# Nanobody variants against a STAS-like domain

The target is a STAS-like domain-containing protein from Gammaproteobacteria.

Target sequence: MKTRNKATVIINIGKDYSAIPFGRYRTDSKFSAEKFRDDVLIPALEKYDTVVIELDDVRMSYGSSFLEETFGGLIRRGFSAKDILRKIKVETELDDYRTEIKNYIDRAEKSVAH

Starting nanobody, numbered sequentially rather than by an antibody scheme: QVQLQESGGGLVQAGGSLRLSCAVSGSISSLRSMDWYRQAPGKQRELVASLYSSGGINYADSVKGRFTITRDNAKNTVYLQMNSLKPEDTAVYYCHAEVTRVGPFRILIDYWGQGTQVTVSS

Structure prediction before any mutation:
């Protein structure tokens, strides 16, 4: 009737998934981007109003393939860039990752017909 | 699972005082904060005061020094004492709770009360 309850899930990649996430596809790594996107991120996007992704507790730098497949790969899985940017909040002390992730989403959107 | 019920609103003359109450029922084992918001006609809802489970307190600048948020743990009730009221304080006041739920991830759930009208006449 009035305001619905809103639910936010907070996912810390380093603590909740892997301290050393790397690689694009499941065949590259046990803790690849494809696995994170399909087993963790997409289910969260489908269940919650907002998904906060905390980046900063990993033990190594994120590779471009990991970030591109995780976030750009959402476009290839049928999410719109507008919904991704509205629903996903990336928390990091490193602004370069935020810019990189947005660029991957935008590039992936240009590459597919939506 | 969490229900919030506001009371204590009404009509008061400028310079007067009111105390709002927010009774909390249901599952509150992981309460993160209790908050008061207000919304005047035609304006966006704005935060008035927050009381965190840690004991931290925050006030909007417009009410600092005039409003006090407190909690009675025995009654599971949060209060907003509003002193030196001004016509600009006229609004519907909403109780809000932020609850953390245990799971494989941290989940934050926002609960809202129905609101109580405060009208400050000049």
């Amino acid at each position: 009737m009035k305001t619905r309850n809103k639910a936010t899930v907070i996912i810390n990649i380093g603590k909740d998934y892997s301290a050393i996430p790397f690689g694009r596809y499941r065949t590259d790594s046990k803790f690849s981007a494809e696995k994170f996107r399909d087993d963790v991120l997409i289910p969260a996007l489908e269940k919650y109003d907002t998904v906060v992704i905390e980046l900063d507790d990993v033990r190594m730098s994120y590779g471009s393939s990991f970030l591109e497949e995780t976030f750009g790969g959402l476009i290839r899985r049928g999410f719109s860039a507008k919904d991704i940017l509205r629903k996903i909040k990336v928390e990091t002390e490193l602004d370069d990752y935020r810019t990189e992730i947005k660029n991957y989403i935008d590039r992936a959107e240009k590459s597919v017909a939506h | 699972q969490v229900q919030l019920q506001e009371s204590g609103g009404g009509l008061v003359q400028a310079g007067g005082s009111l105390r709002l109450s927010c009774a909390v029922s249901g599952s509150i084992s992981s309460l993160r904060s209790m908050d008061w918001y207000r919304q005047a006609p035609g304006k966006q809802r704005e935060l008035v005061a927050s009381l965190y489970s840690s004991g931290g307190i925050n006030y909007a600048d417009s009410v600092k020094g005039r409003f006090t948020i407190t909690r009675d743990n025995a009654k599971n009730t949060v209060y907003l004492q509003m002193n030196s009221l001004k016509p600009e304080d006229t609004a519907v006041y909403y109780c809000h709770a932020e609850v953390t739920r245990v799971g494989p991830f941290r989940i934050l759930i926002d609960y809202w009360g129905q609101g109580t009208q405060v009208t400050v006449s000049s």

Every structure and binding outcome here is predicted by computation, not measured.

## The CDR3 and CDR1 loops

How does changing the nanobody's arginine 106 to histidine, leucine 108 to proline, isoleucine 109 to threonine and aspartate 110 to arginine affect binding?

Prediction: Negatively, most likely. Neither this CDR3 variant nor the starting design has a reliable placement on the target, so contacts cannot explain the difference. The starting design remains the baseline, the best so far, on which the next variant is built.

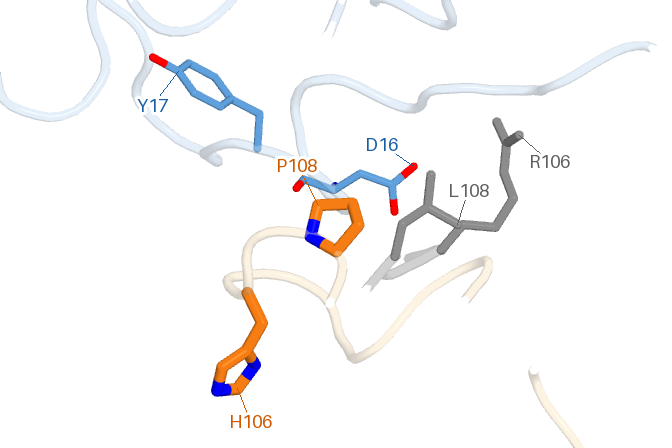
Arginine 106 to histidine and leucine 108 to proline near target Asp16 and Tyr17, with the old binder laid onto the new pose (old side chains gray, new orange, target blue). Dashes in these pictures mark polar contacts in a single prediction; the text follows the consensus of the predictions, so the two can differ.

With arginine 32 changed to asparagine, is the nanobody a tighter or a looser binder?

Prediction: Tighter, and this variant becomes the baseline. The model now settles on a pose with CDR3 against the target. Asn32, in CDR1, makes no lasting contact, so any benefit from removing the long, charged side chain is probably indirect.

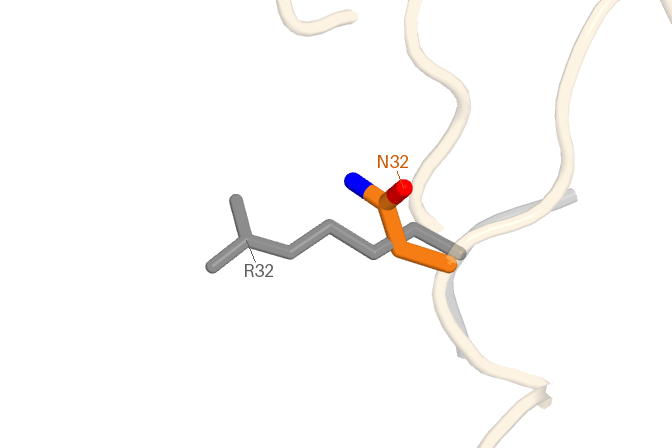
Arginine 32 to asparagine, with no target residue close enough to draw.

Is binding preserved, improved or reduced after changing arginine 106 to phenylalanine and tyrosine 111 to arginine?

Prediction: Greatly reduced, with no dependable pose. In the baseline, Arg106 lies against target Ile10, shares a backbone hydrogen bond with it and forms a salt bridge with target Glu54. Tyr111 rests on target Asn5. The variant gives up the charge at 106 and the ring at 111, and either could matter.

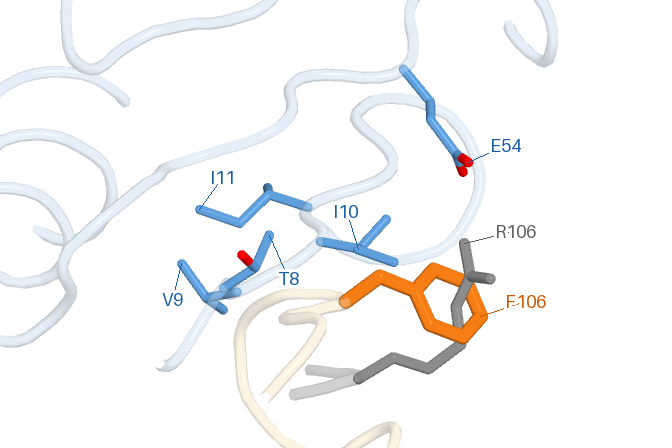
Arginine 106 to phenylalanine, laid onto the baseline pose, near target Ile10 and Glu54.

True or false: tyrosine 111 to proline would favor binding.

Prediction: False; it strongly disfavors binding, and the pose becomes uncertain. Proline cannot offer the broad face that Tyr111 presents to target Asn5, and it also constrains the backbone. Either effect could unsettle this end of CDR3.

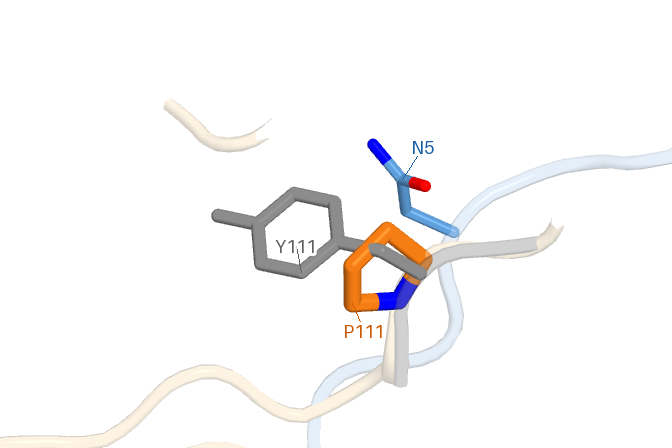
Tyrosine 111 to proline, laid onto the baseline pose, beside target Asn5.

## The middle of CDR3 and the CDR1 serines

For binding, would I be glad or sorry to order serine 30 to glycine with isoleucine 107 to valine?

Prediction: Glad; binding improves, and both changes enter the baseline. Ile107 leans on target Tyr48, whereas the smaller Val107 touches target Val9 as well, suggesting a snugger hydrophobic fit. Position 30 has no stable contact before or after, but its contribution cannot be separated out.

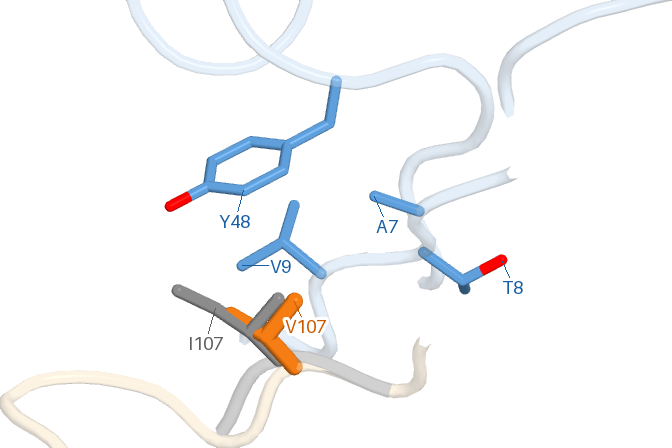
Isoleucine 107 to valine, near target Val9 and Tyr48.

Would arginine 106 to valine with valine 107 to threonine help or hurt the interaction?

Prediction: Hurt, badly, leaving no trustworthy pose. Valine lacks the reach and charge that let Arg106 lie along target Ile10 and pair with target Glu54. Threonine resembles Val107 in shape but would put a hydroxyl against the hydrophobic surface of target Val9 and Tyr48. Both are plausible costs.

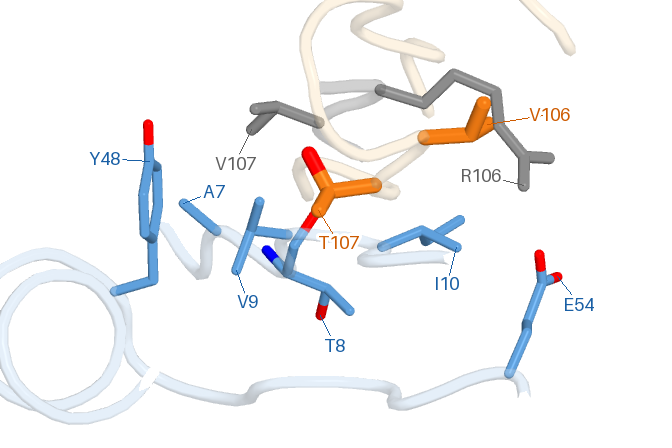
Arginine 106 to valine and valine 107 to threonine, laid onto the baseline pose, near target Val9, Ile10, Tyr48 and Glu54.

What is the impact of isoleucine 109 to threonine on binding?

Prediction: Negative, most likely. Ile109 only grazes target Lys6 and Ala7, while Thr109 settles against target Asn5. Nanobody Gln5 also loses contact with target Met1. These shifts give no clear explanation, though isoleucine's larger nonpolar side chain may help support the loop.

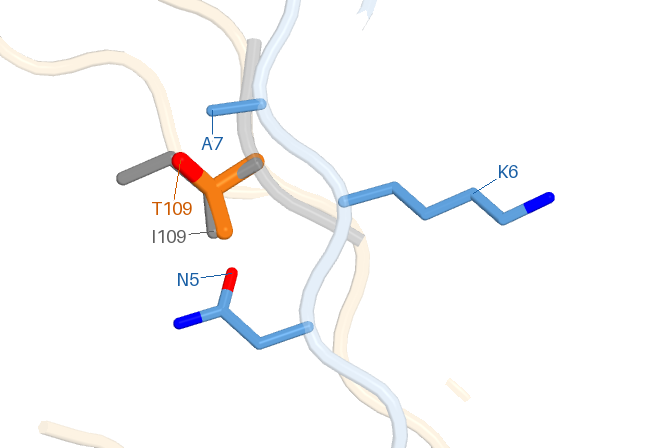
Isoleucine 109 to threonine, near target Asn5, Lys6 and Ala7.

Does serine 29 to aspartate make a tighter or a looser binder than the baseline?

Prediction: Tighter, so Asp29 is carried forward. Neither side chain engages the target consistently, leaving the gain unexplained. The contact between nanobody Gln5 and target Met1 disappears here too, which suggests it is dispensable.

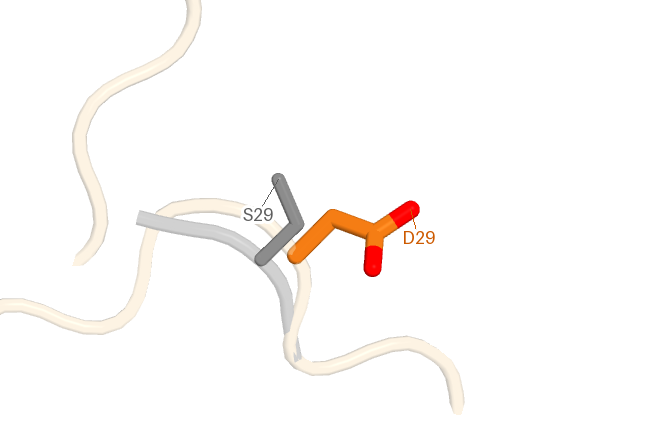
Serine 29 to aspartate, with no target residue close enough to draw.

## Along CDR3 and into the neighboring loops

Is binding preserved, improved or reduced by leucine 108 to isoleucine, isoleucine 109 to arginine and tyrosine 111 to glycine?

Prediction: Sharply reduced, and the placement is no longer reliable. Baseline Leu108 hydrogen-bonds to target Thr8, backbone to backbone, and rests on target Ile10. Ile109 now meets target Asn5, and Tyr111 covers target Thr3 and Asn5. Altered branching, added charge and a missing ring could each disturb this stretch.

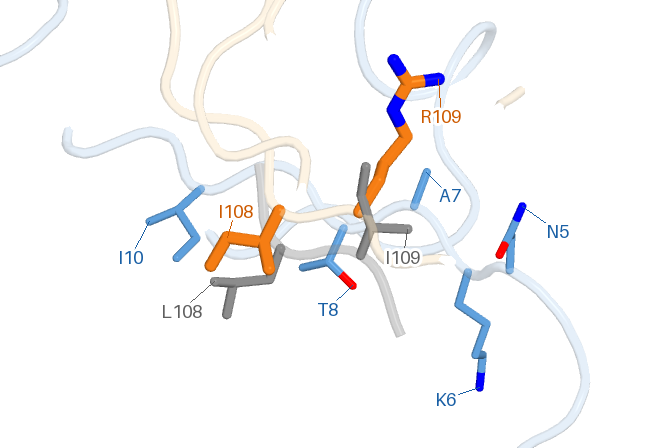
Leucine 108 to isoleucine and isoleucine 109 to arginine, near target Asn5, Thr8 and Ile10.

True or false: phenylalanine 105 to isoleucine, arginine 106 to valine, isoleucine 109 to glutamate and tyrosine 111 to histidine would together favor binding.

Prediction: False; they strongly disfavor it, and no convincing pose emerges. Phe105 spans target Val9, Ile11, Asp16 and Val40, a largely hydrophobic patch that isoleucine may fill less well. The other changes replace residues that lie on target Ile10, Asn5 and Thr3, so no single one can be blamed.

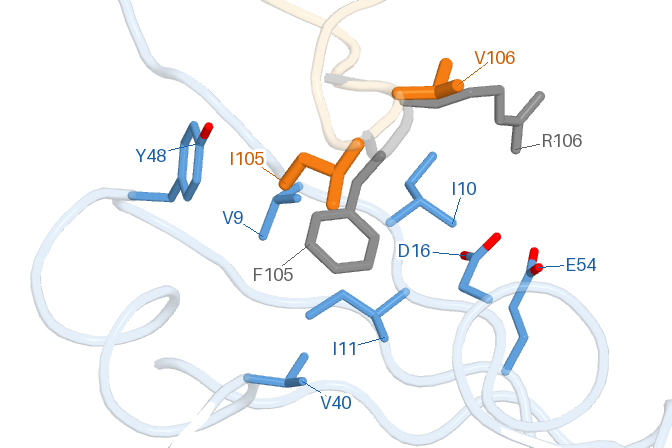
Phenylalanine 105 to isoleucine and arginine 106 to valine, laid onto the baseline pose, near target Val9, Ile10, Ile11, Asp16 and Val40.

Would I be glad or sorry to order serine 33 to arginine, methionine 34 to threonine, tyrosine 52 to lysine and proline 104 to arginine together?

Prediction: Glad; binding improves, and all four join the baseline. Positions 33 and 34 in CDR1 and 52 in CDR2 make no persistent contact either way. Pro104 brushes target Asp16, and Arg104 brushes target Val40 too. Its charge may suit the aspartate, though no salt bridge appears.

Nanobody Asp110 gains a hydrogen bond to target Asn5, while nanobody Leu4, Tyr111 and Trp112 let go of target Thr3 or Arg4. Which change drives the gain is unresolved.

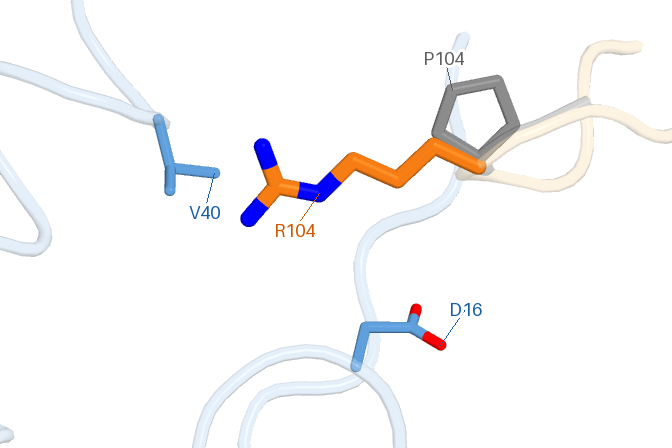
Proline 104 to arginine, near target Asp16 and Val40.

Would leucine 108 to methionine with isoleucine 109 to phenylalanine help or hurt?

Prediction: Hurt, considerably. Met108 keeps the backbone bond to target Thr8, but its side chain lies on that threonine instead of target Ile10. Phe109 sits on target Ala7 rather than Asn5, and nanobody Asp110 loses its bond to target Asn5. Arg106 regains its salt bridge with target Glu54, which apparently cannot offset the rearranged packing.

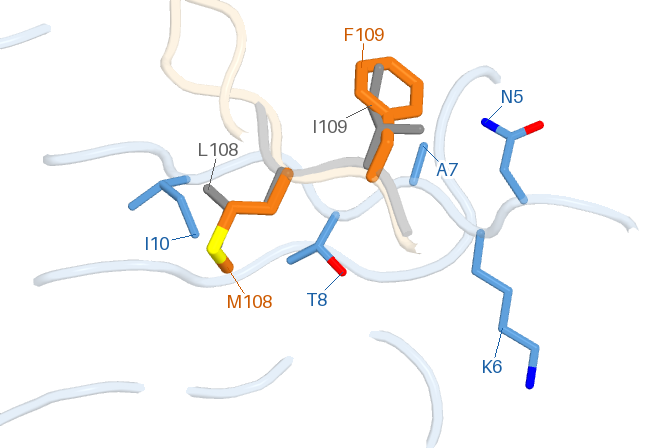
Leucine 108 to methionine and isoleucine 109 to phenylalanine, near target Asn5, Ala7, Thr8 and Ile10.

How do aspartate 29 to serine, arginine 104 to proline and valine 107 to isoleucine together affect binding?

Prediction: Negatively, most likely. All three restore starting residues. Position 29 still has no regular contact, Pro104 loses the light touch on target Asp16 and Val40, and Ile107 keeps target Tyr48 but loses Val9. That last shift supports valine's better fit without isolating it.

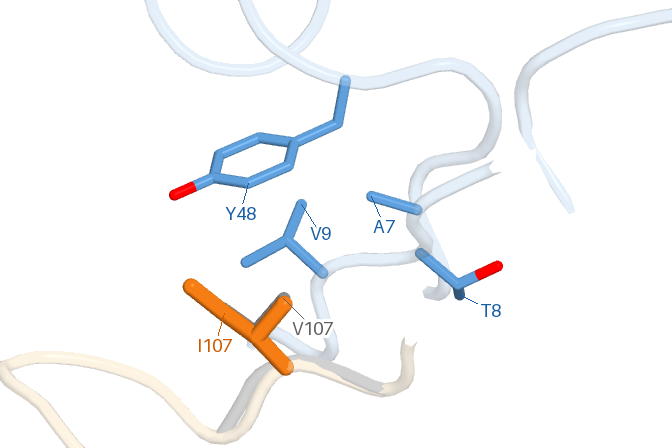
Valine 107 to isoleucine, near target Val9 and Tyr48.

Do isoleucine 28 to phenylalanine, glutamate 98 to glutamine and arginine 106 to lysine make a tighter or a looser binder?

Prediction: Tighter, and this variant is the new baseline. Lys106 keeps arginine's backbone bond and packing with target Ile10, consistent with its similarly long, positive side chain. Positions 28 and 98 form no lasting target contacts, and Ile109 eases off target Asn5. The contacts do not explain the gain.

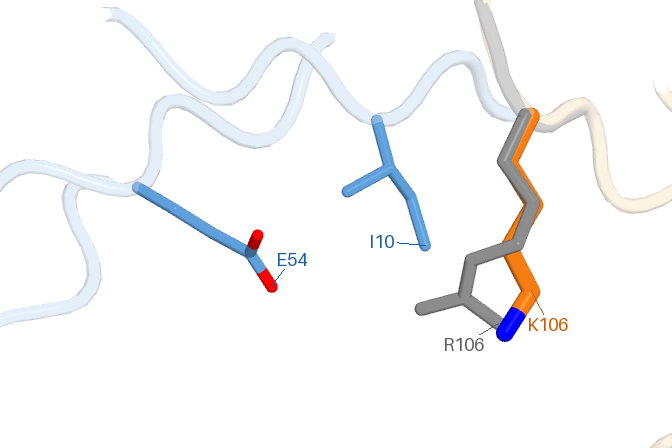
Arginine 106 to lysine, near target Ile10 and Glu54.

Is binding preserved, improved or reduced by arginine 104 to lysine, lysine 106 to tryptophan and tyrosine 111 to threonine?

Prediction: Greatly reduced. Lys104 no longer skims target Asp16 and Val40. Trp106 retains the backbone bond and packing with target Ile10 but has no charge. Thr111 hydrogen-bonds to target Asn5 in place of tyrosine's packing. Lost charge at 106 or lost surface at 111 may matter, but the changes are not separated.

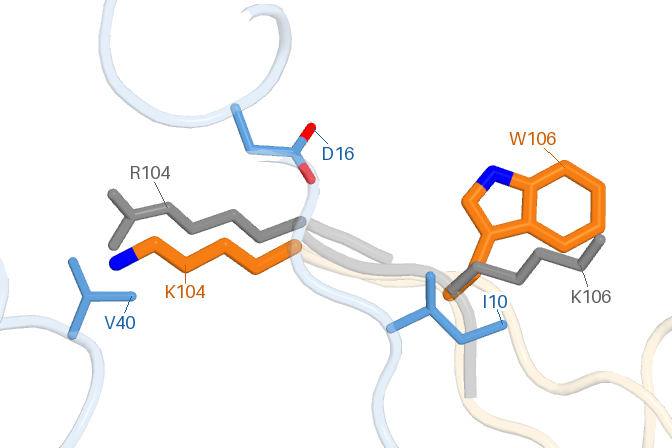
Arginine 104 to lysine and lysine 106 to tryptophan, near target Ile10, Asp16 and Val40.

## CDR3 positions 108 to 111

True or false: aspartate 110 to alanine with tyrosine 111 to leucine would favor binding.

Prediction: False; the pair disfavors binding. Ala110 keeps the backbone bond with target Lys6 but loses the hydrogen bond to target Asn5. Leu111 still rests on that asparagine, though without a flat ring. Either difference could loosen the hold on this target loop.

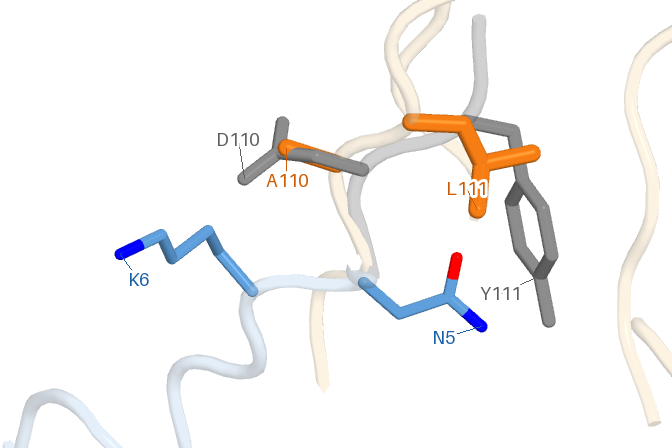
Aspartate 110 to alanine and tyrosine 111 to leucine, near target Asn5 and Lys6.

Would I be glad or sorry to order leucine 108 to isoleucine?

Prediction: Probably sorry; binding gets worse. Ile108 keeps the backbone bond to target Thr8 and the packing on target Ile10, and nanobody Arg45 and Trp112 even gain contacts with target Thr3. The contacts do not account for the decline, though branching nearer the backbone may fit less comfortably.

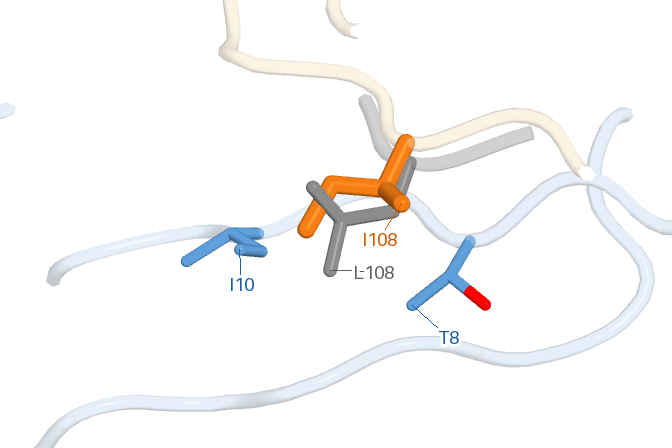
Leucine 108 to isoleucine, near target Thr8 and Ile10.

Would isoleucine 109 to leucine help or hurt the interaction?

Prediction: Hurt. Ile109 lightly touches target Asn5, Lys6 and Ala7, while Leu109 presses on Ala7 and nanobody Trp112 gains contact with target Thr3. Since threonine also fares worse here, isoleucine's particular combination of shape and nonpolar bulk may be what suits the loop.

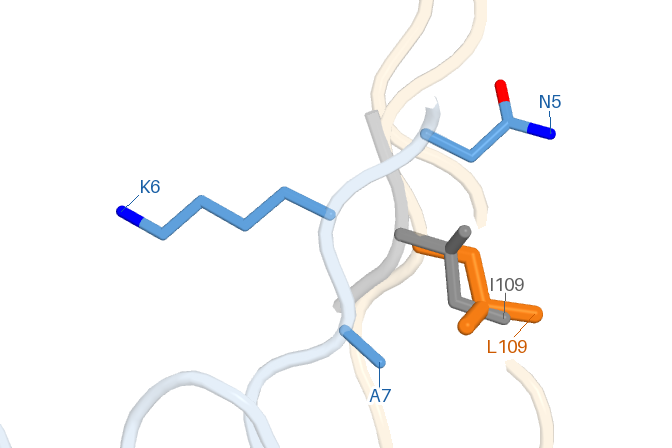
Isoleucine 109 to leucine, near target Asn5, Lys6 and Ala7.

## What this target wants from a binder

The best design overall is the baseline that introduces Phe28, Gln98 and Lys106. It also carries Asp29, Gly30, Asn32, Arg33, Thr34, Lys52, Arg104 and Val107. It is predicted to bind far better than the starting design, with a confidently modelled interface.

Final sequence: QVQLQESGGGLVQAGGSLRLSCAVSGSFDGLNRTDWYRQAPGKQRELVASLKSSGGINYADSVKGRFTITRDNAKNTVYLQMNSLKPEDTAVYYCHAQVTRVGRFKVLIDYWGQGTQVTVSS

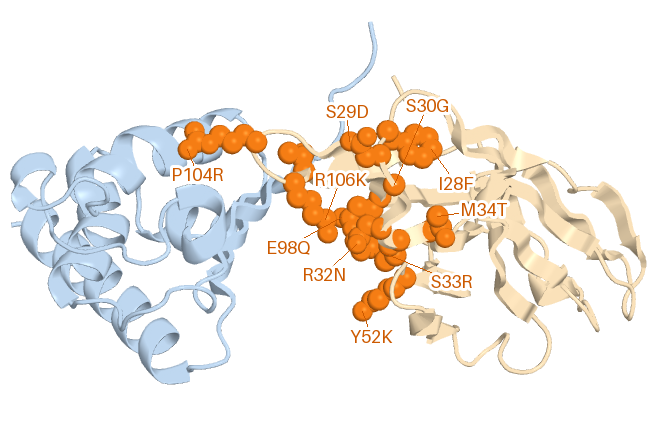
The whole final complex, with the target pale blue, the nanobody pale orange and side chains that differ from the start as orange spheres.

The predictions favor a CDR3 lying along the target's Ala7 to Ile11 strand and the loop before it. Backbone hydrogen bonds join nanobody Lys106, Leu108 and Asp110 to target Ile10, Thr8 and Lys6, respectively.

On the nanobody, they favor phenylalanine at 105 for the patch around target Val9, Ile11 and Val40, and compact, nonpolar valine at 107 against target Val9 and Tyr48. Target Ile10 is best served by a long, positive side chain at 106 and leucine at 108. Aspartate at 110 and tyrosine at 111 hold target Asn5, while isoleucine is preferred at 109 despite its light contact. The preferences at 105, 106, 107 and 110 come only from combined changes and are less certain.

The predictions argue against proline at 111, isoleucine at 108, and threonine or leucine at 109. Every variant that replaces Tyr111 or removes the positive charge at 106 also fares worse. Extra contacts do not guarantee better predicted binding, whereas changes away from the interface, at 29 and 32, can improve it.